Designing a nanobody against small ribosomal subunit protein uS10

The target is small ribosomal subunit protein uS10: MGKQKIRIKLKGFDHKVLDQSAQQIVEALERTGAVISGPVPLPTQIKKYSVIRASFIDKDSQEQFEVRTHKRLIDIVETTSKTIDSLTSLNMPAGVSIDIKL

The starting nanobody, numbered sequentially rather than by an antibody scheme: QVQLVESGGGLVQAGGSLRLSCAASGRIDSILLMAWFRRAPGKEREFVAAILWEGDSTYYTDSVKGRFTISRDHAKNTVSLQMNSLRPEDTAVYYCAALLEKVSPGGALISWGQGTRVTVSA

Every structure and binding outcome described here is a computational prediction, not a measurement.

Round 1. When Tyr59Asn in CDR2 and Leu109Val in CDR3 are introduced, the predicted complex with the target is weaker. Both mutations shrink a binder side chain and remove nonpolar surface. Neither the starting design nor the variant can be placed reliably on the target, so no particular contact explains the loss. The starting design remains the baseline, the best design so far.

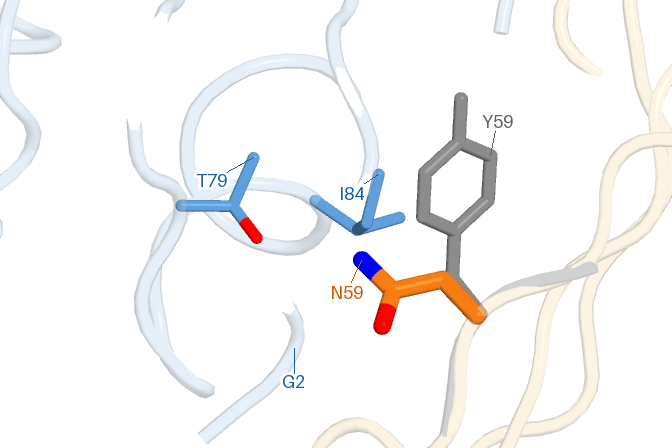
Tyr59Asn near target Gly2, Thr79 and Ile84, with the old binder laid onto the new pose, the old side chain in gray, the new one in orange and target residues in blue. Here and below, any dashes link polar atoms that lie close in one sampled model; the description keeps to bonds found in a majority of the models.

Round 2. The Leu32Tyr variant is predicted to bind the target worse. In CDR1, a branched aliphatic side chain gives way to a larger aromatic ring tipped with a hydroxyl. The binder still finds no well-defined position on the target, which leaves the cause open, and the mutation is dropped.

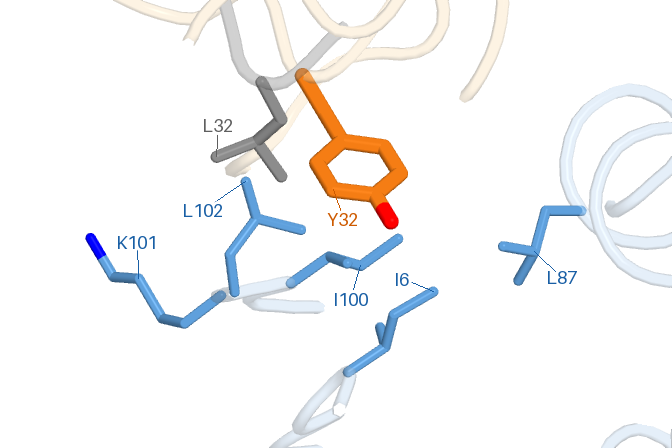
Leu32Tyr with target Ile6, Leu87, Ile100, Lys101 and Leu102.

Round 3. With Glu101Ile and Pro105Leu, both in CDR3, the binder is expected to grip the target about the same. Binder Ile101 forms a backbone-to-backbone hydrogen bond with target Ile100, while binder Leu105 only grazes target Ser97. A main-chain bond needs no particular side chain and a glancing contact buries little, which may be why the added hydrophobicity brings no clear gain. The baseline is unchanged.

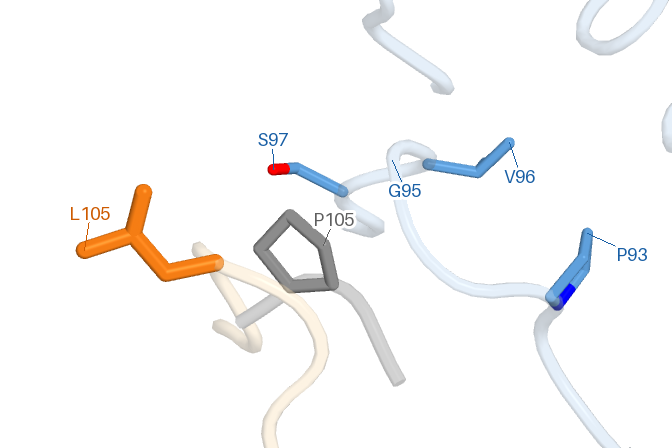
Pro105Leu with target Pro93, Gly95, Val96 and Ser97.

Round 4. When it comes to Leu52Gly, predicted binding stays about where it was. The mutation removes a CDR2 side chain altogether, and the remaining glycine makes only faint contact with target Leu102. Since the baseline has no settled binding mode, there may be little for the deletion to disrupt. Leucine is retained.

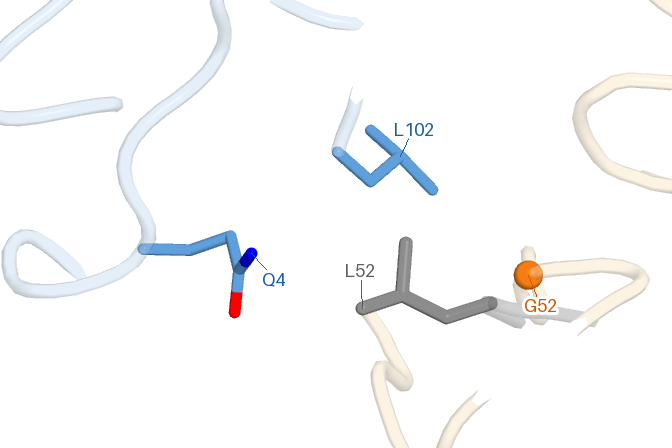
Leu52Gly with target Gln4 and Leu102.

Round 5. The variant carrying Leu52Val and Tyr59His shows essentially unchanged binding in the prediction. In CDR2, Val52 rests against target Leu102, a pairing of aliphatic side chains, and His59 lies against target Met1 at the start of the chain. These contacts are chemically reasonable but bring no evident advantage over the baseline, and neither mutation is kept.

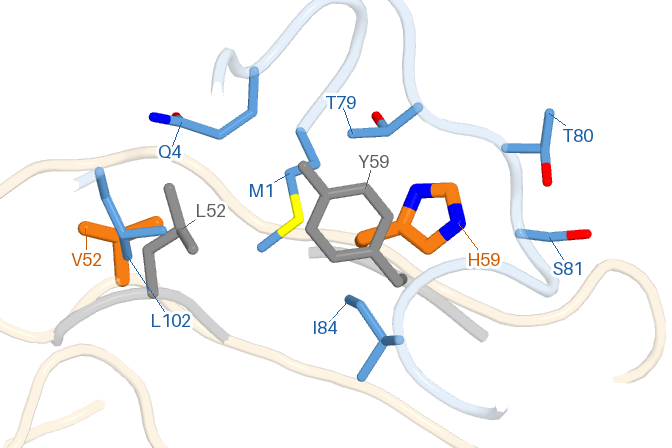
Leu52Val and Tyr59His with target Met1, Gln4, Thr79, Thr80, Ser81, Ile84 and Leu102.

Round 6. If Leu32Phe is made in this binder, predicted binding goes up sharply. Where the baseline has no dependable placement, binder Phe32 now packs against target Ile6, Ile100, Lys101 and Leu102, a largely hydrophobic patch formed by strand residues and the end of the chain. A broad, nonpolar ring suits such a surface. Tyrosine offers the same ring yet does worse in round 2, which suggests that its hydroxyl is poorly accommodated, through either bulk or the cost of burying a polar group. Leu32Phe enters the baseline.

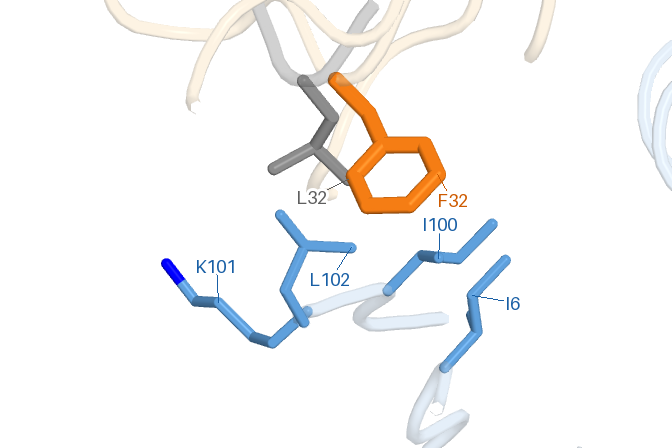
Leu32Phe with target Ile6, Ile100, Lys101 and Leu102.

Round 7. When Gly55Ala is introduced, the modelled complex is tighter. The CDR2 glycine has no consistent contact with the target, whereas alanine brushes target Gln4 and Leu102. So light a touch may not be the whole explanation: alanine also restricts the backbone more than glycine does and could steady the loop. The mutation is carried forward.

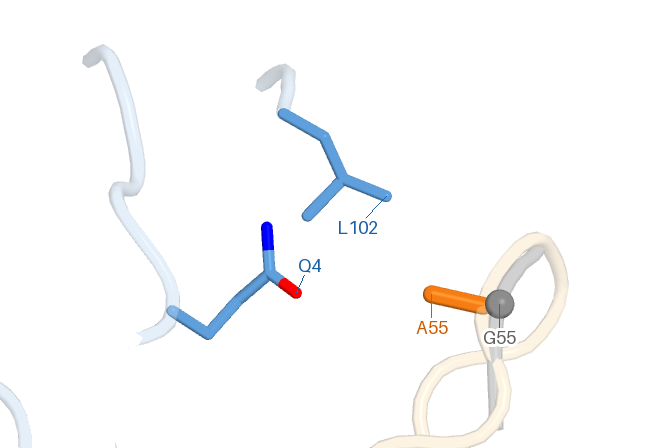
Gly55Ala with target Gln4 and Leu102.

Round 8. The variant with Glu54Phe and Leu99Ile is predicted to bind the target worse. In CDR2, Phe54 only skims target Leu102, as the glutamate does. In CDR3, Ile99 keeps the leucine's packing against Leu87 and Thr88 on the target helix. The contacts therefore do not explain the decline. A poorly buried ring or the different branching of isoleucine could contribute, but the two cannot be separated. Both mutations are discarded.

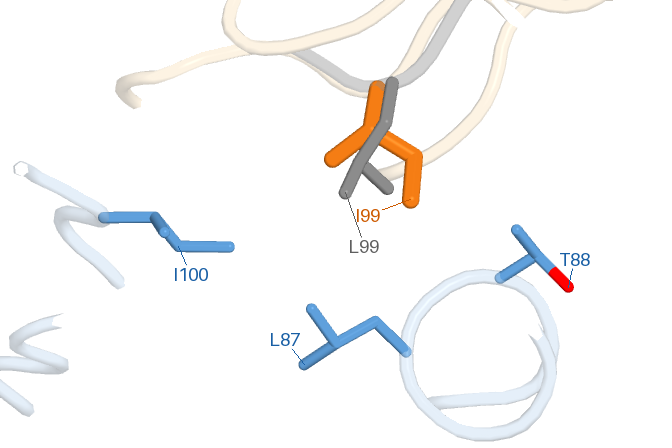
Leu99Ile with target Leu87, Thr88 and Ile100.

Round 9. With Ala50Leu, the binder is expected to grip the target far worse. In the baseline, Ala50 of CDR2 just reaches Ile84 on the target helix; with leucine there, the complex no longer has a reliable arrangement. A plausible reading is that this position has room for a methyl group but not for a much larger side chain. Light contact need not mean a cavity waiting to be filled. Alanine stays.

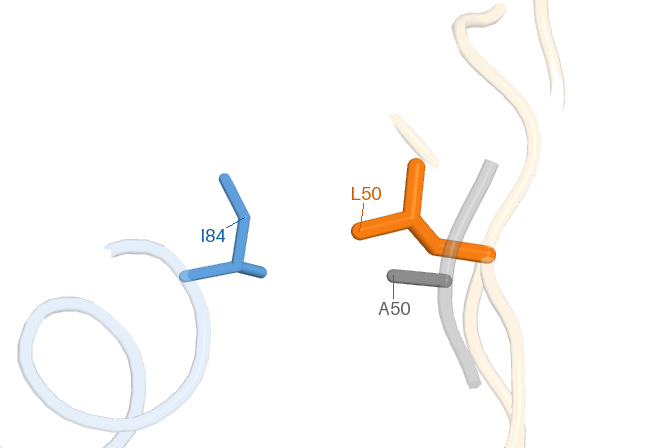
Ala50Leu with target Ile84.

Round 10. As for the reversion Phe32Leu, computed binding gets much worse. Binder Leu32 still meets target Ile100 and Leu102 but loses the ring's contacts with Ile6 and Lys101. The effect extends into CDR2, where Ser57 loses its hydrogen bond to target Gln4 and Tyr59 its packing against target Thr80. This agrees with round 6 and suggests that the ring helps to seat the neighbouring loop as well. The baseline keeps Phe32.

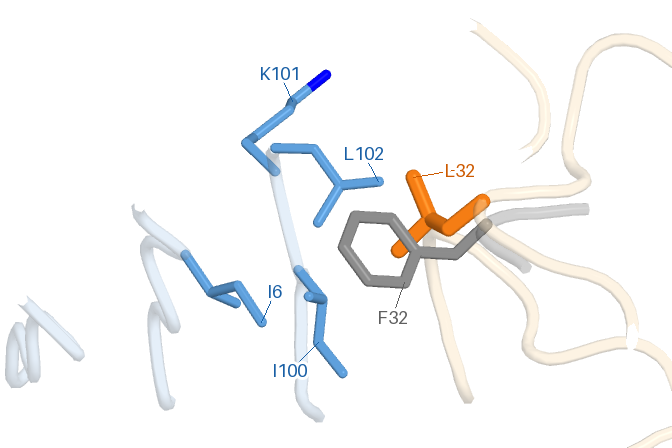
Phe32Leu with target Ile6, Ile100, Lys101 and Leu102.

Round 11. The variant combining Leu99Phe and Lys102Ser shows greatly reduced binding in the prediction. In the baseline, binder Leu99 sits against target Leu87 and Thr88, and binder Lys102 lies along target Asp99. The variant cannot be positioned with confidence. Phenylalanine may crowd the helix, while serine gives up both a long side chain and a positive charge beside an acidic residue. Either change could be responsible, and neither is adopted.

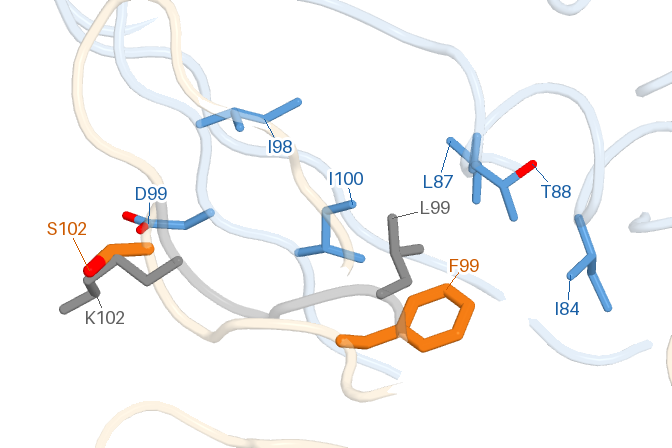
Leu99Phe and Lys102Ser with target Ile84, Leu87, Thr88, Ile98, Asp99 and Ile100.

Round 12. If Leu52His and Glu101Asn are made together, predicted binding goes down. Binder His52 keeps the leucine's contacts with target Gln4 and Leu102 and adds Ile6, while binder Asn101 preserves the main-chain hydrogen bond to target Ile100. Binder Tyr59, however, loses its contact with target Thr80. A polar imidazole may suit the hydrophobic patch less well than leucine despite its wider reach, although the asparagine could also contribute. The baseline stands.

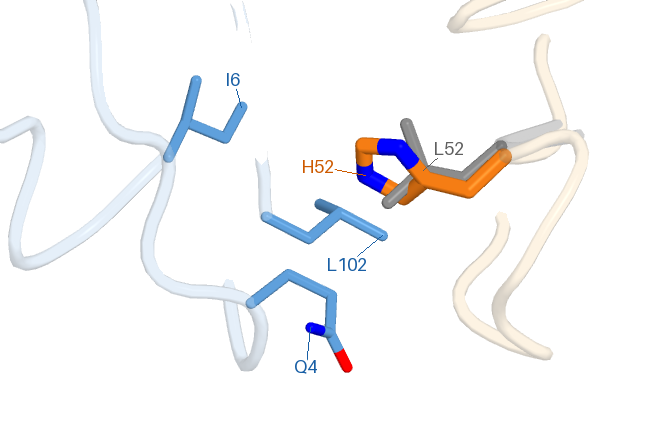
Leu52His with target Gln4, Ile6 and Leu102.

Round 13. When Leu52Asp and Glu54Gly are introduced, the modelled complex is far weaker. In the baseline, binder Leu52 packs against target Gln4 and Leu102, and binder Glu54 lightly touches the latter; the variant has no trustworthy binding geometry. Aspartate would bring a charge up to a nonpolar side chain, and glycine could loosen CDR2. Both are plausible costs, and the pair is set aside.

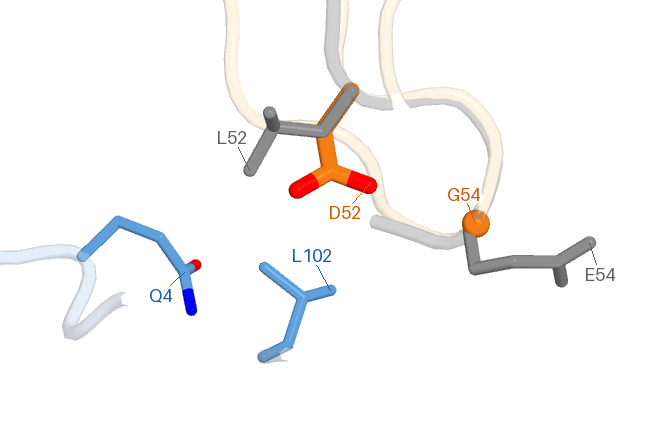
Leu52Asp and Glu54Gly near target Gln4 and Leu102, with the variant laid onto the earlier design's pose.

Round 14. The variant with Glu101Ala and Ile110Thr is predicted to bind the target better. Binder Ala101 makes the same backbone hydrogen bond to target Ile100 as glutamate, isoleucine and asparagine do. At binder position 110, packing against target Thr88 gives way to a hydrogen bond with that residue's backbone, while binder Leu52 loses its packing against target Leu102. The gain could come from the new polar bond or from removing a negative charge in the neighbourhood of target Asp99. Both CDR3 mutations join the baseline, their separate effects unknown.

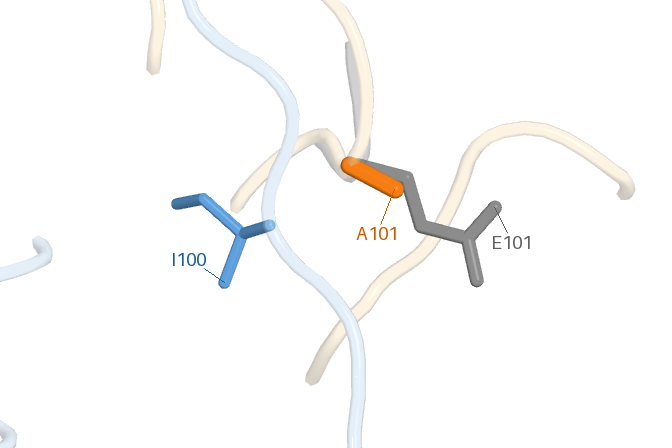
Glu101Ala with target Ile100.

Round 15. With Leu100Ala and Ala108Lys, the binder is expected to grip the target better. Binder position 100 makes only marginal contact with target Ile100 before and after, and position 108 has no persistent partner in either form. Elsewhere, binder Leu52 regains its packing against target Leu102 and binder Val103 stops packing against target Ile98. The direct contacts offer no explanation, so the benefit may be indirect, perhaps through the shape of CDR3. Both mutations are carried forward.

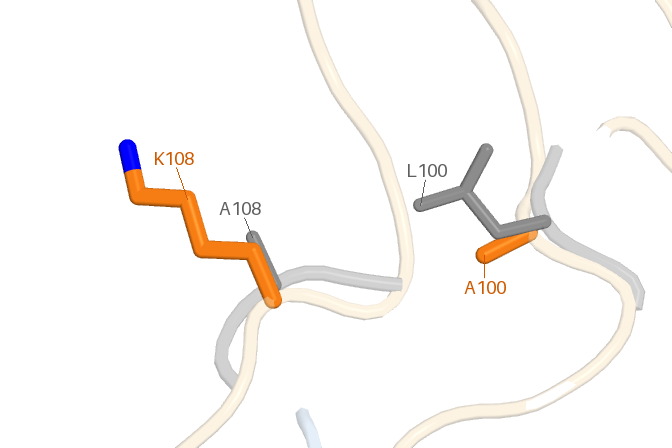
Leu100Ala and Ala108Lys, with no target residue close enough to be drawn.

Round 16. In the case of Phe32Met, computed binding gets worse. Binder Met32 holds on to target Ile6 and Ile100 but gives up Lys101 and Leu102, and binder Leu99 no longer packs against target Ile100. Like leucine, methionine is hydrophobic yet covers only part of the patch. The site appears to reward the breadth and rigidity of a plain phenyl ring, and Phe32 remains.

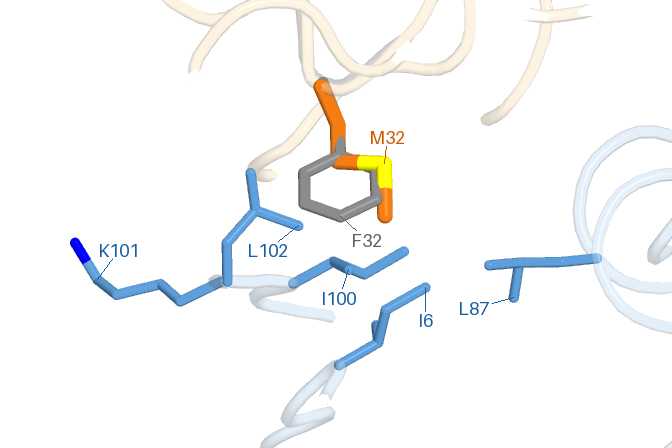
Phe32Met with target Ile6, Leu87, Ile100, Lys101 and Leu102.

Round 17. The Val103Trp variant shows reduced binding in the prediction. Either CDR3 residue forms a backbone-to-backbone hydrogen bond with target Ile98, but valine packs against target Met92, whereas tryptophan lies against Ile98 itself. Valine's compact, beta-branched side chain favors an extended backbone and probably suits this strand-like pairing better than a bulky indole does. The baseline keeps valine.

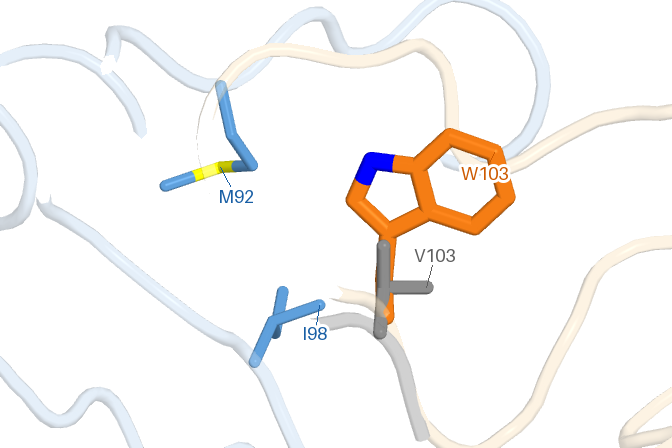
Val103Trp with target Met92 and Ile98.

Round 18. If Leu99Tyr is made in this binder, predicted binding goes down steeply. Binder Leu99 bridges target Leu87 on the helix and Ile100 on the strand. Tyrosine leaves the strand, packs against target Ile84, Leu87 and Thr88, and hydrogen-bonds to the Ile84 backbone; binder Trp112 also gains contact with Thr88. Against this, binder Phe32 loses target Lys101, and binder Thr110 loses its bond to the Thr88 backbone. The larger ring seems to win local contacts at the expense of the overall fit, consistent with the phenylalanine-containing variant of round 11. It is not kept.

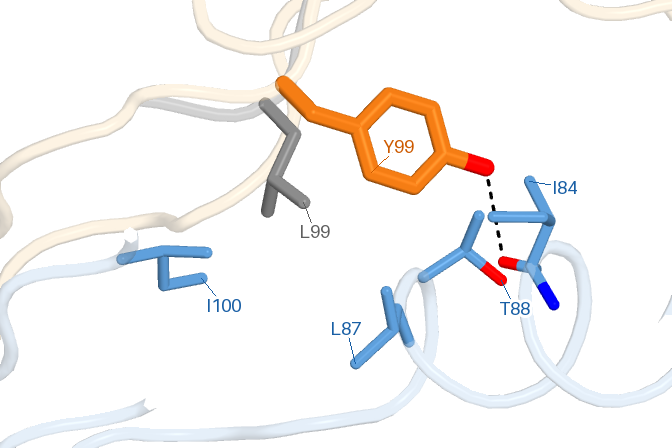
Leu99Tyr with target Ile84, Leu87, Thr88 and Ile100.

The best design overall is the baseline established in round 15, which carries Leu32Phe, Gly55Ala, Leu100Ala, Glu101Ala, Ala108Lys and Ile110Thr. It is predicted to bind far better than the starting nanobody, through a confidently modelled interface.

Its sequence is: QVQLVESGGGLVQAGGSLRLSCAASGRIDSIFLMAWFRRAPGKEREFVAAILWEADSTYYTDSVKGRFTISRDHAKNTVSLQMNSLRPEDTAVYYCAALAAKVSPGGKLTSWGQGTRVTVSA

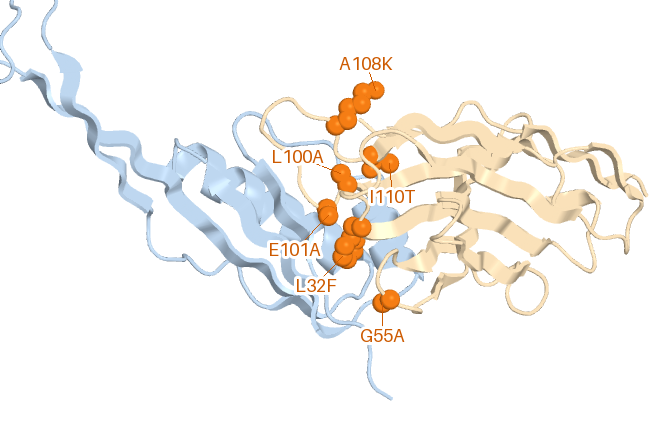
The whole final complex, with the target in pale blue, the binder in pale orange and the side chains that differ from the start as orange spheres.

The predictions favor, above all, a binder with phenylalanine at position 32, spread across target Ile6, Ile100, Lys101 and Leu102. Leucine is preferred at binder position 99, where it links target Leu87 and Ile100. In CDR2, Leu52 meets target Gln4 and Leu102, Ser57 hydrogen-bonds to Gln4, and alanine does better than glycine at position 55. Binder Leu33, Tyr59 and the framework residues Phe37 and Phe47 cover the target from Thr79 into the helix as far as Thr88, although none is tested alone.

Along the target strand, the modelled recognition relies on the main chain: binder residues 101 and 103 pair with target Ile100 and Ile98, and compact alanine and valine side chains suffice, with Val103 also reaching target Met92. Around them, binder Lys102 lies against target Asp99, binder Pro105 against target Gly95 to Ser97, and binder Leu109 against target Leu90, while binder Thr110 bonds to the backbone of target Thr88.

The predictions disfavor leucine, methionine or tyrosine at binder position 32, and extra bulk at positions 50, 99 and 103. Less certainly, because the evidence comes from paired mutations, they also argue against a polar or charged residue at position 52 and against giving up Lys102.